# Substitutions in a minibinder against ClpS

The target was the ATP-dependent Clp protease adapter protein ClpS from Planctomycetota, and the binder was a 72-residue helical miniprotein.

Target sequence: MESGPTPRRRATTKPEDVAPKRQPPYAVVLFNDDEHSFLYVVETLMKVFGYPLEKSYALTLQVHNDGKGIVWSGVREVAELKRDQIRSAGPDFYGPNKVDFPLRVTIEPLPG

Starting binder: LSKKELRAMAYLFKDFIEVYERFKKREDDDDDEDDEEFRRRKRSFERLFKAMISSFDDETLKEIIEELRAEQ

Structure prediction before any mutation:
Amino acid sequence: MESGPTPRRRATTKPEDVAPKRQPPYAVVLFNDDEHSFLYVVETLMKVFGYPLEKSYALTLQVHNDGKGIVWSGVREVAELKRDQIRSAGPDFYGPNKVDFPLRVTIEPLPG
Amino acid sequence: LSKKELRAMAYLFKDFIEVYERFKKREDDDDDEDDEEFRRRKRSFERLFKAMISSFDDETLKEIIEELRAEQ
Repeated sequence: MESGPTPRRRATTKPEDVAPKRQPPYAVVLFNDDEHSFLYVVETLMKVFGYPLEKSYALTLQVHNDGKGIVWSGVREVAELKRDQIRSAGPDFYGPNKVDFPLRVTIEPLPG
Repeated sequence: LSKKELRAMAYLFKDFIEVYERFKKREDDDDDEDDEEFRRRKRSFERLFKAMISSFDDETLKEIIEELRAEQ
């Protein structure tokens, strides 16, 4: 009875991380100003995030009342895209005067 | 809708009406002739206003309008 060599598989015994890479979620934080109209902010949130009108209005009211608010959270790269989309929403024509500068918006890591 | 929700919707309707009236007045002026950005935003507003109206049934709209009138 002949036994030949068994092909050896040199497996690393340490798999790469059992869990995916852990990154904290990032918040998109929108700041109130007294220059942009309410409906401009509502419309922007609907367009950027696909939120229904009621949610967008509630978030706008929260930002107004609290001075700022988290409008979205998740992976950093998406938060960066959403911040940029908010800042690129175009001029606000809804108030008595055109507002031709972007909303103030930042991203922040959430504790995790 | 609760009373609090009706009041919030009445304020939202008021905001839409104010923008509508502002746009109507602006169309009568020559100050922003041929502004593509304005025309694009106006079309976006009109779609949003229509969508808002369509999101409520007739009885709810009636209640919101009555609350709006009471606030004035």

The site on ClpS combined a helical surface (F38, L39, Y40, E43, M46, K47, L53, E54, Y57) with loop residues (A89, G90, P91, F93, Y94, G95, P96, K98, D100). From the binder's first helix, L12, F16, V19 and F23 supplied nonpolar contacts, while R22 reached the loop. From its third helix, E37, F38, R41, S44, F45, L48 and M52 covered a stretch running from the loop to target L53.

All structures and effects on binding were computed, and none has been tested experimentally. Each mutant was built on and compared with the template, the best design up to that point. Substitutions always refer to the binder.

## 1. R22→Y

R22→Y was flagged as probably binding far more loosely than the template. In the first helix, R22 had hydrogen-bonded to the backbone of target Y94 and lain against G95 and P96. The mutant could not be placed reliably on ClpS, so its contacts were unknown. A rigid aromatic ring may have been a poor substitute for a flexible side chain that donates hydrogen bonds at its tip. The starting design remained the template.

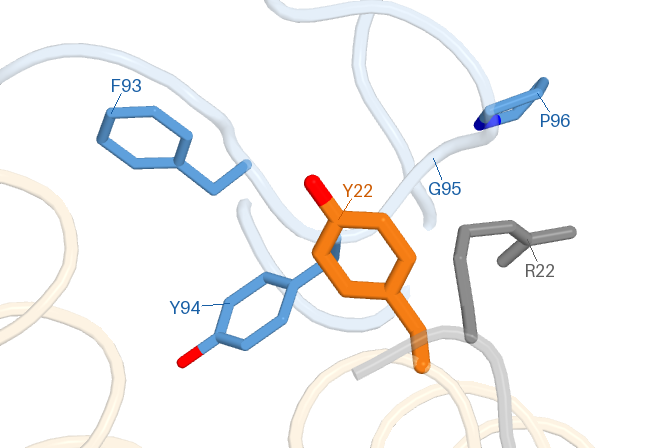
R22→Y beside target F93, Y94, G95 and P96, with the old side chain gray, the new one orange and target residues blue. Dashes in these pictures mark polar contacts in a single prediction; only those that persist from model to model count as bonds in the text.

## 2. L12→F/D35→M/R41→Q/F45→V

The prediction for L12→F/D35→M/R41→Q/F45→V was a large setback. Binder R41 had packed against target Y40, F93 and Y94, formed a salt bridge with E43 and hydrogen-bonded to the A89 and P91 backbone. Q41 still bonded to the loop but lost Y40 and the salt bridge. Binder F12 traded target L53 for V42 while keeping Y57, V45 retained L39 and Y94, and M35 made no stable contact.

Binder S44 also lost its hydrogen bond to target K47, although D34 gained a salt bridge with K98. The missing arginine was a plausible cause, but the substitutions could not be separated. None was kept.

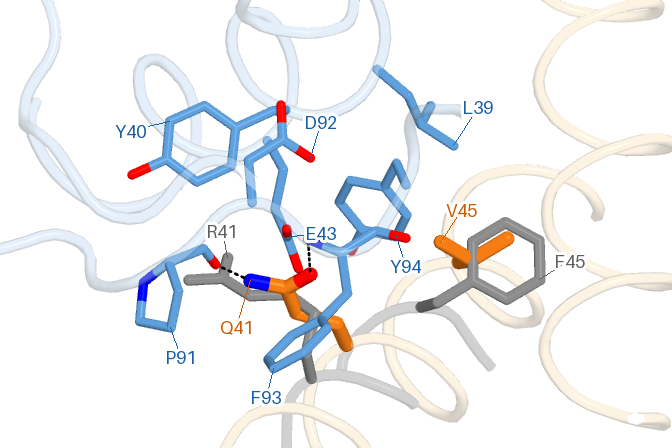
R41→Q and F45→V among target L39, Y40, E43 and P91 through Y94.

## 3. L12→A/D15→M

The L12→A/D15→M mutant was expected to bind much more weakly than the template. A12 still touched target L53 and Y57, and M15 packed against target F38 and Y57, which the aspartate had only grazed. Despite some new contacts elsewhere, binder R22 lost target P96 and binder F23 lost F93. Alanine may have filled too little of the leucine's space, or the pair may have shifted the first helix. Both substitutions were dropped.

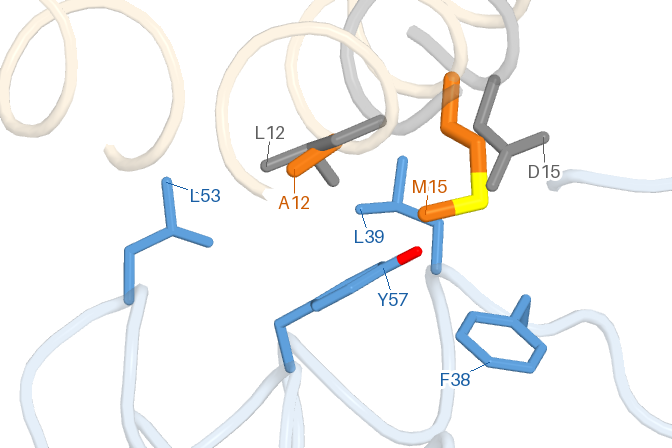
L12→A and D15→M near target F38, L39, L53 and Y57.

## 4. E37→F/L48→E

Once E37→F/L48→E was introduced, the modelled interaction weakened sharply. In the third helix, E37 had rested on target P91 and F93, and L48 on E43 and M46. No dependable bound structure emerged. A carboxylate beside target E43 could have been repulsive, but the new ring at position 37 might also have contributed. The template was unchanged.

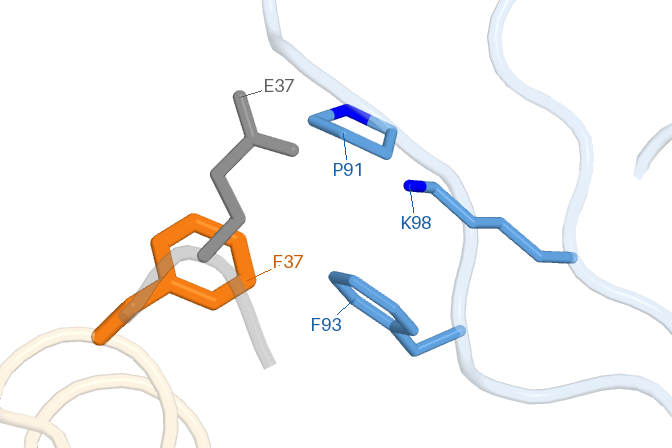
E37→F near target P91, F93 and K98.

## 5. R22→Q/S44→N

R22→Q/S44→N was marked as probably far looser than the template and was discarded. Both original residues had made hydrogen bonds, R22 to the target Y94 backbone and S44 to target E43 and K47. The replacement amides can also form such bonds, but with different reach, and the complex could not be modelled with confidence. The result fitted a need for arginine at position 22 without clearing N44.

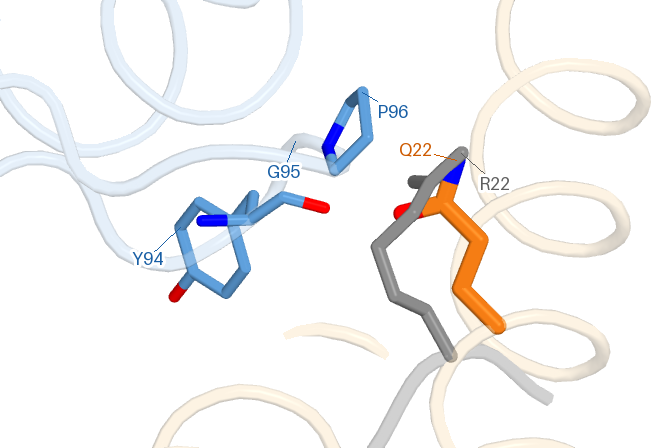
R22→Q beside target Y94, G95 and P96.

## 6. D32→F/E37→R

In summary, D32→F/E37→R was a predicted improvement, and it became the template. Position 32, in the second helix, had no lasting contact with ClpS before or after. R37 packed on target P91 and F93 as the glutamate had, but brought a positive charge close to K98. These contacts did not explain the gain, and neither substitution could be credited alone.

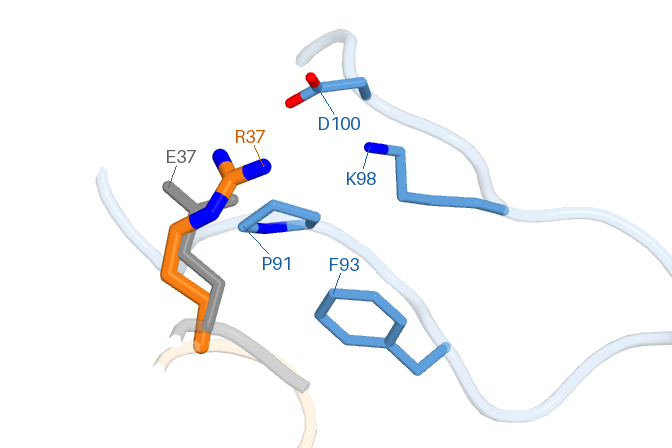
E37→R with target P91, F93, K98 and D100.

## 7. F38→Y

The F38→Y mutant was predicted to bind more strongly than the template and replaced it. Both rings packed against target F93 from the third helix, and the added hydroxyl showed no hydrogen bond to ClpS. Binder F32 now reached F93, while binder F23 lost it. Any benefit may have come from this rearrangement of aromatic side chains around the loop.

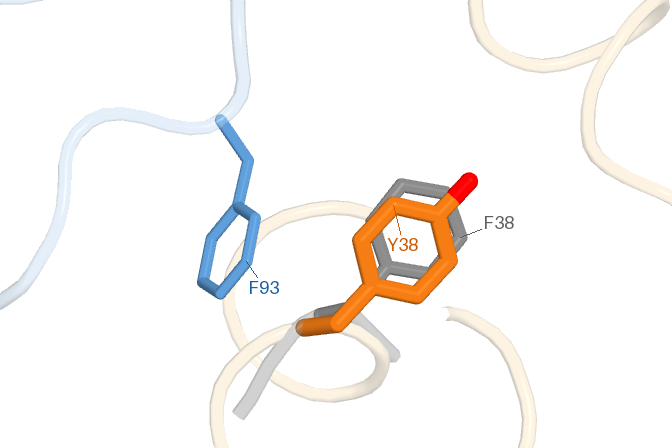
F38→Y against target F93.

## 8. E5→R/Y11→R/D31→E/M52→F

With E5→R/Y11→R/D31→E/M52→F in place, the computed interaction strengthened, and this mutant became the template. Near the start of the first helix, E5 had made no stable contact, whereas R5 packed against target E54 and formed a salt bridge with it. F52 took over the methionine's contact with target L53, offering a broader, stiffer nonpolar surface. Binder R11 only brushed target Y57, like the tyrosine before it, and position 31 stayed clear of ClpS. The charge pair and the new ring were both reasonable explanations, but neither was tested alone.

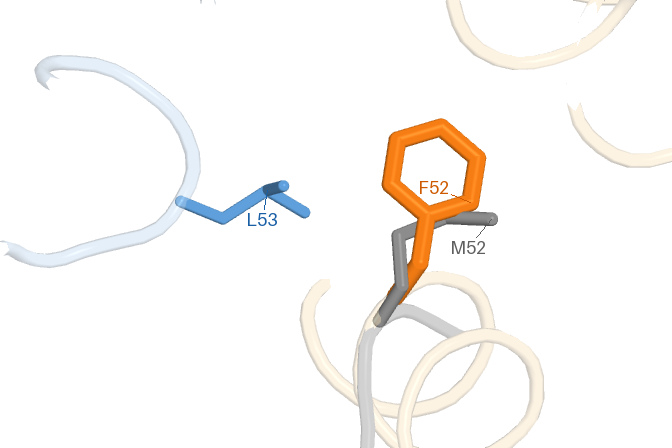
M52→F against target L53.

## 9. Y38→F

Y38→F was flagged as probably indistinguishable from the template in binding. F38 kept the packing on target F93, and binder F23 regained its contact there. Although adding the hydroxyl had been favored earlier, removing it had no clear cost in this background, suggesting that its advantage was not general. Y38 was retained.

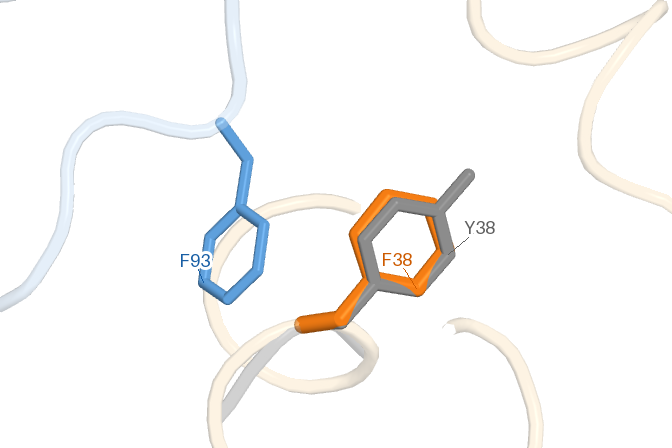
Y38→F against target F93.

## 10. L48→K

The forecast for L48→K was a neutral change. The lysine's aliphatic stem preserved the leucine's packing on target E43 and M46. Its amino group formed a salt bridge with E43 but also lay near target K47, so attraction and repulsion may have cancelled. The template kept L48.

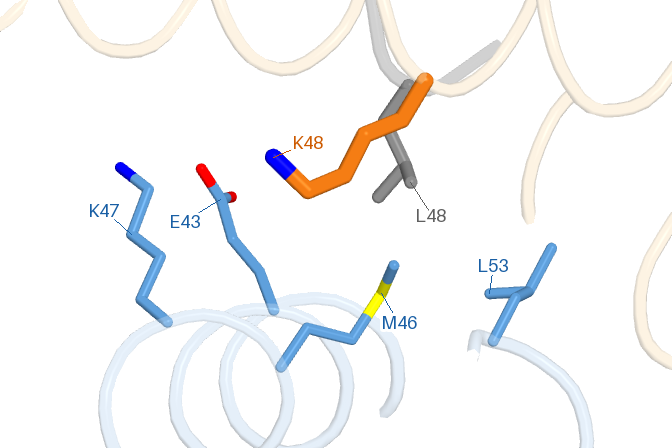
L48→K near target E43, M46, K47 and L53.

## 11. R41→F/F45→Q

The R41→F/F45→Q mutant was expected to show much weaker binding than the template. F41 still packed on target Y40, F93 and Y94, but could supply neither the salt bridge to E43 nor the hydrogen bond to the A89 backbone. Q45 touched target Y94, as the phenylalanine had. Packing alone seemed insufficient at position 41, though the loss of the ring at 45 may have mattered too. The pair was not kept.

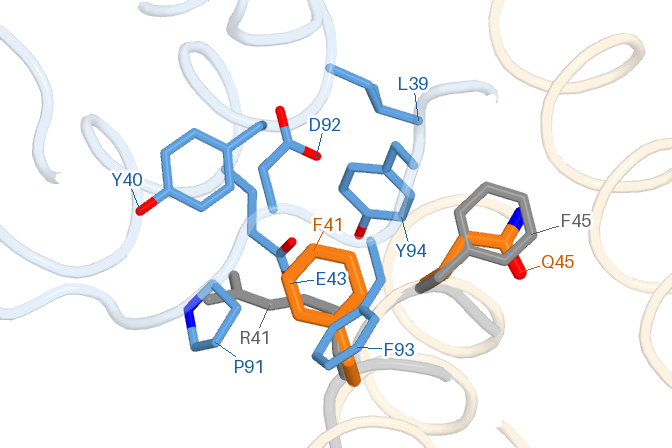
R41→F and F45→Q among target L39, Y40, E43 and P91 through Y94.

## 12. F23→D/F32→L

After F23→D/F32→L was introduced, the predicted interaction weakened greatly, and the template stood. Binder F23 had packed against target Y94, whereas the short, charged D23 made no steady contact. L32 still touched target F93. Binder R26 gained a hydrogen bond to the P96 backbone, but R41 lost target Y40 and its bridge to E43, and R37 lost a salt bridge it made with target D100 in the template. Reduced aromatic packing on the loop may have unsettled these neighboring contacts.

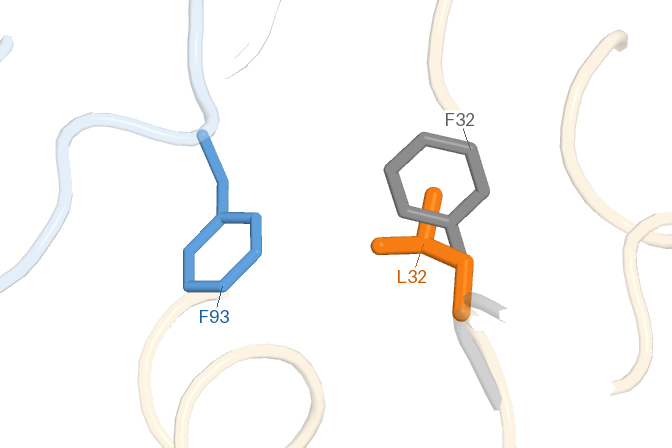
F32→L beside target F93.

## 13. A8→E/R11→H/F23→P/F52→Y

A8→E/R11→H/F23→P/F52→Y was rated as probably binding far less tightly than the template. Binder A8 and R11 had only skimmed target Y57, while F23 had packed on Y94 and F52 on L53. The mutant had no trustworthy placement on ClpS. Proline would remove the ring at position 23 and could distort the end of the first helix, but the other substitutions could not be excluded as causes. All were dropped.

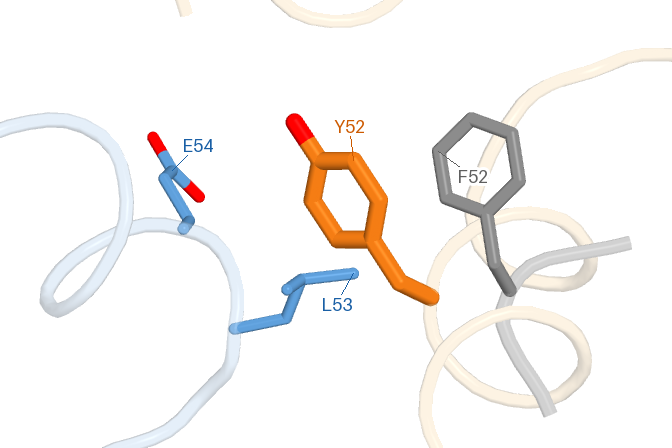
F52→Y near target L53 and E54.

## 14. A8→F/F32→I

A8→F/F32→I amounted to a neutral change in predicted binding. Where alanine had hardly reached target Y57, F8 packed on E54, Y57 and L61, and binder D15 gained packing and a hydrogen bond with Y57. Meanwhile, I32 largely withdrew from target F93, and binder R37 lost its bridge to D100. Gains on the helical surface may have offset losses at the loop. The template did not change.

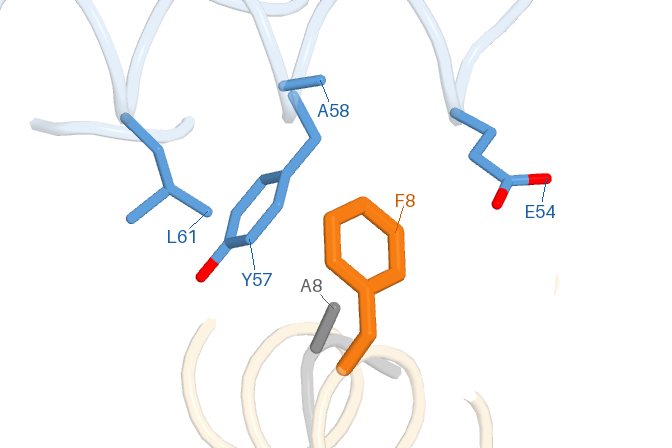
A8→F near target E54, Y57, A58 and L61.

## 15. F45→H

The F45→H mutant was expected to bind on par with the template. Histidine kept the contact with target Y94, suggesting that a smaller, more polar ring could serve here. Binder R41 gained a backbone hydrogen bond with Y94, while R37 lost its bridge to target D100 and L48 its packing on E43. F45 was retained.

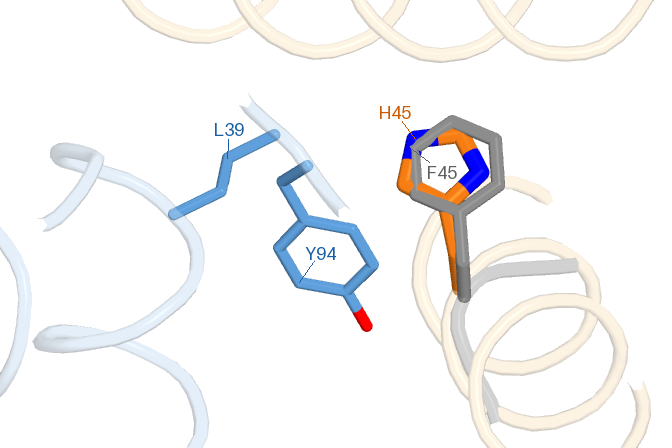
F45→H beside target L39 and Y94.

## 16. R26→H/R41→D

Once R26→H/R41→D was introduced, the modelled interaction became far weaker. Binder R26 had hydrogen-bonded to the backbone of target F93 and G95, whereas H26 made no stable contact. D41 kept only its packing on F93, and its negative charge could not pair with target E43. Binder F32 and R37 also lost F93. The shorter side chains probably left the loop poorly held, though their separate effects were unknown. Neither was kept.

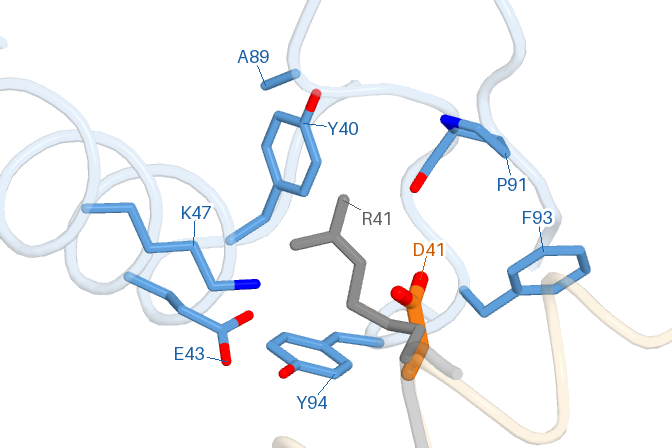
R41→D with target Y40, E43, K47, A89, P91, F93 and Y94.

## The best design

Mutant 8 was the best overall, carrying E5→R/Y11→R/D31→E/D32→F/E37→R/F38→Y/M52→F relative to the start. It was predicted to bind far better than the starting design, with a confidently modelled interface.

Final binder: LSKKRLRAMARLFKDFIEVYERFKKREDDDEFEDDERYRRRKRSFERLFKAFISSFDDETLKEIIEELRAEQ

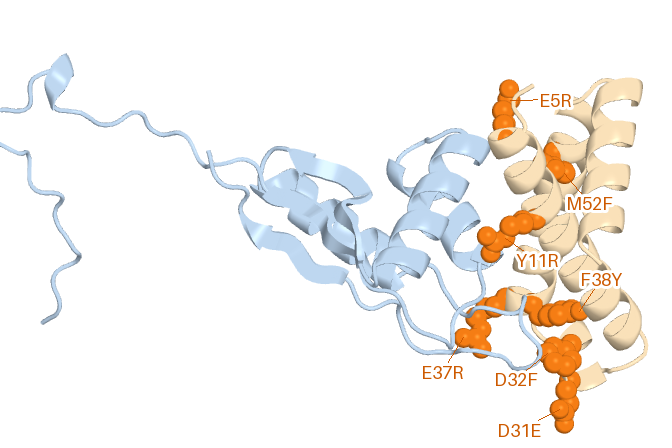
The final complex, with ClpS pale blue, the binder pale orange and side chains that differ from the start as orange spheres.

## What the predictions favor

At the ClpS loop, the predictions favored long hydrogen-bond donors alongside aromatic packing. Binder R22 and R26 bonded to the backbone of target F93 through G95, R37 paired with D100, and R41 linked the loop to E43. Binder F23 and F45 covered target Y94, while F32 and Y38 covered F93. Histidine was tolerated at 45 and phenylalanine at 38.

On the helical surface, the favored design placed nonpolar binder L12, F16, V19 and F52 against target L39, L53 and Y57. Small, polar S44 bonded to target E43 and K47, and R5 paired with E54. Position 48 accepted leucine or lysine against target E43 and M46.

The predictions argued against replacing binder R22, R41, F23 or L12, and against acidic side chains near target E43. Only R22 was implicated by a single substitution, so the other cautions rest on combined changes. Extra contacts did not ensure better predicted binding, particularly when packing on the loop was lost in exchange.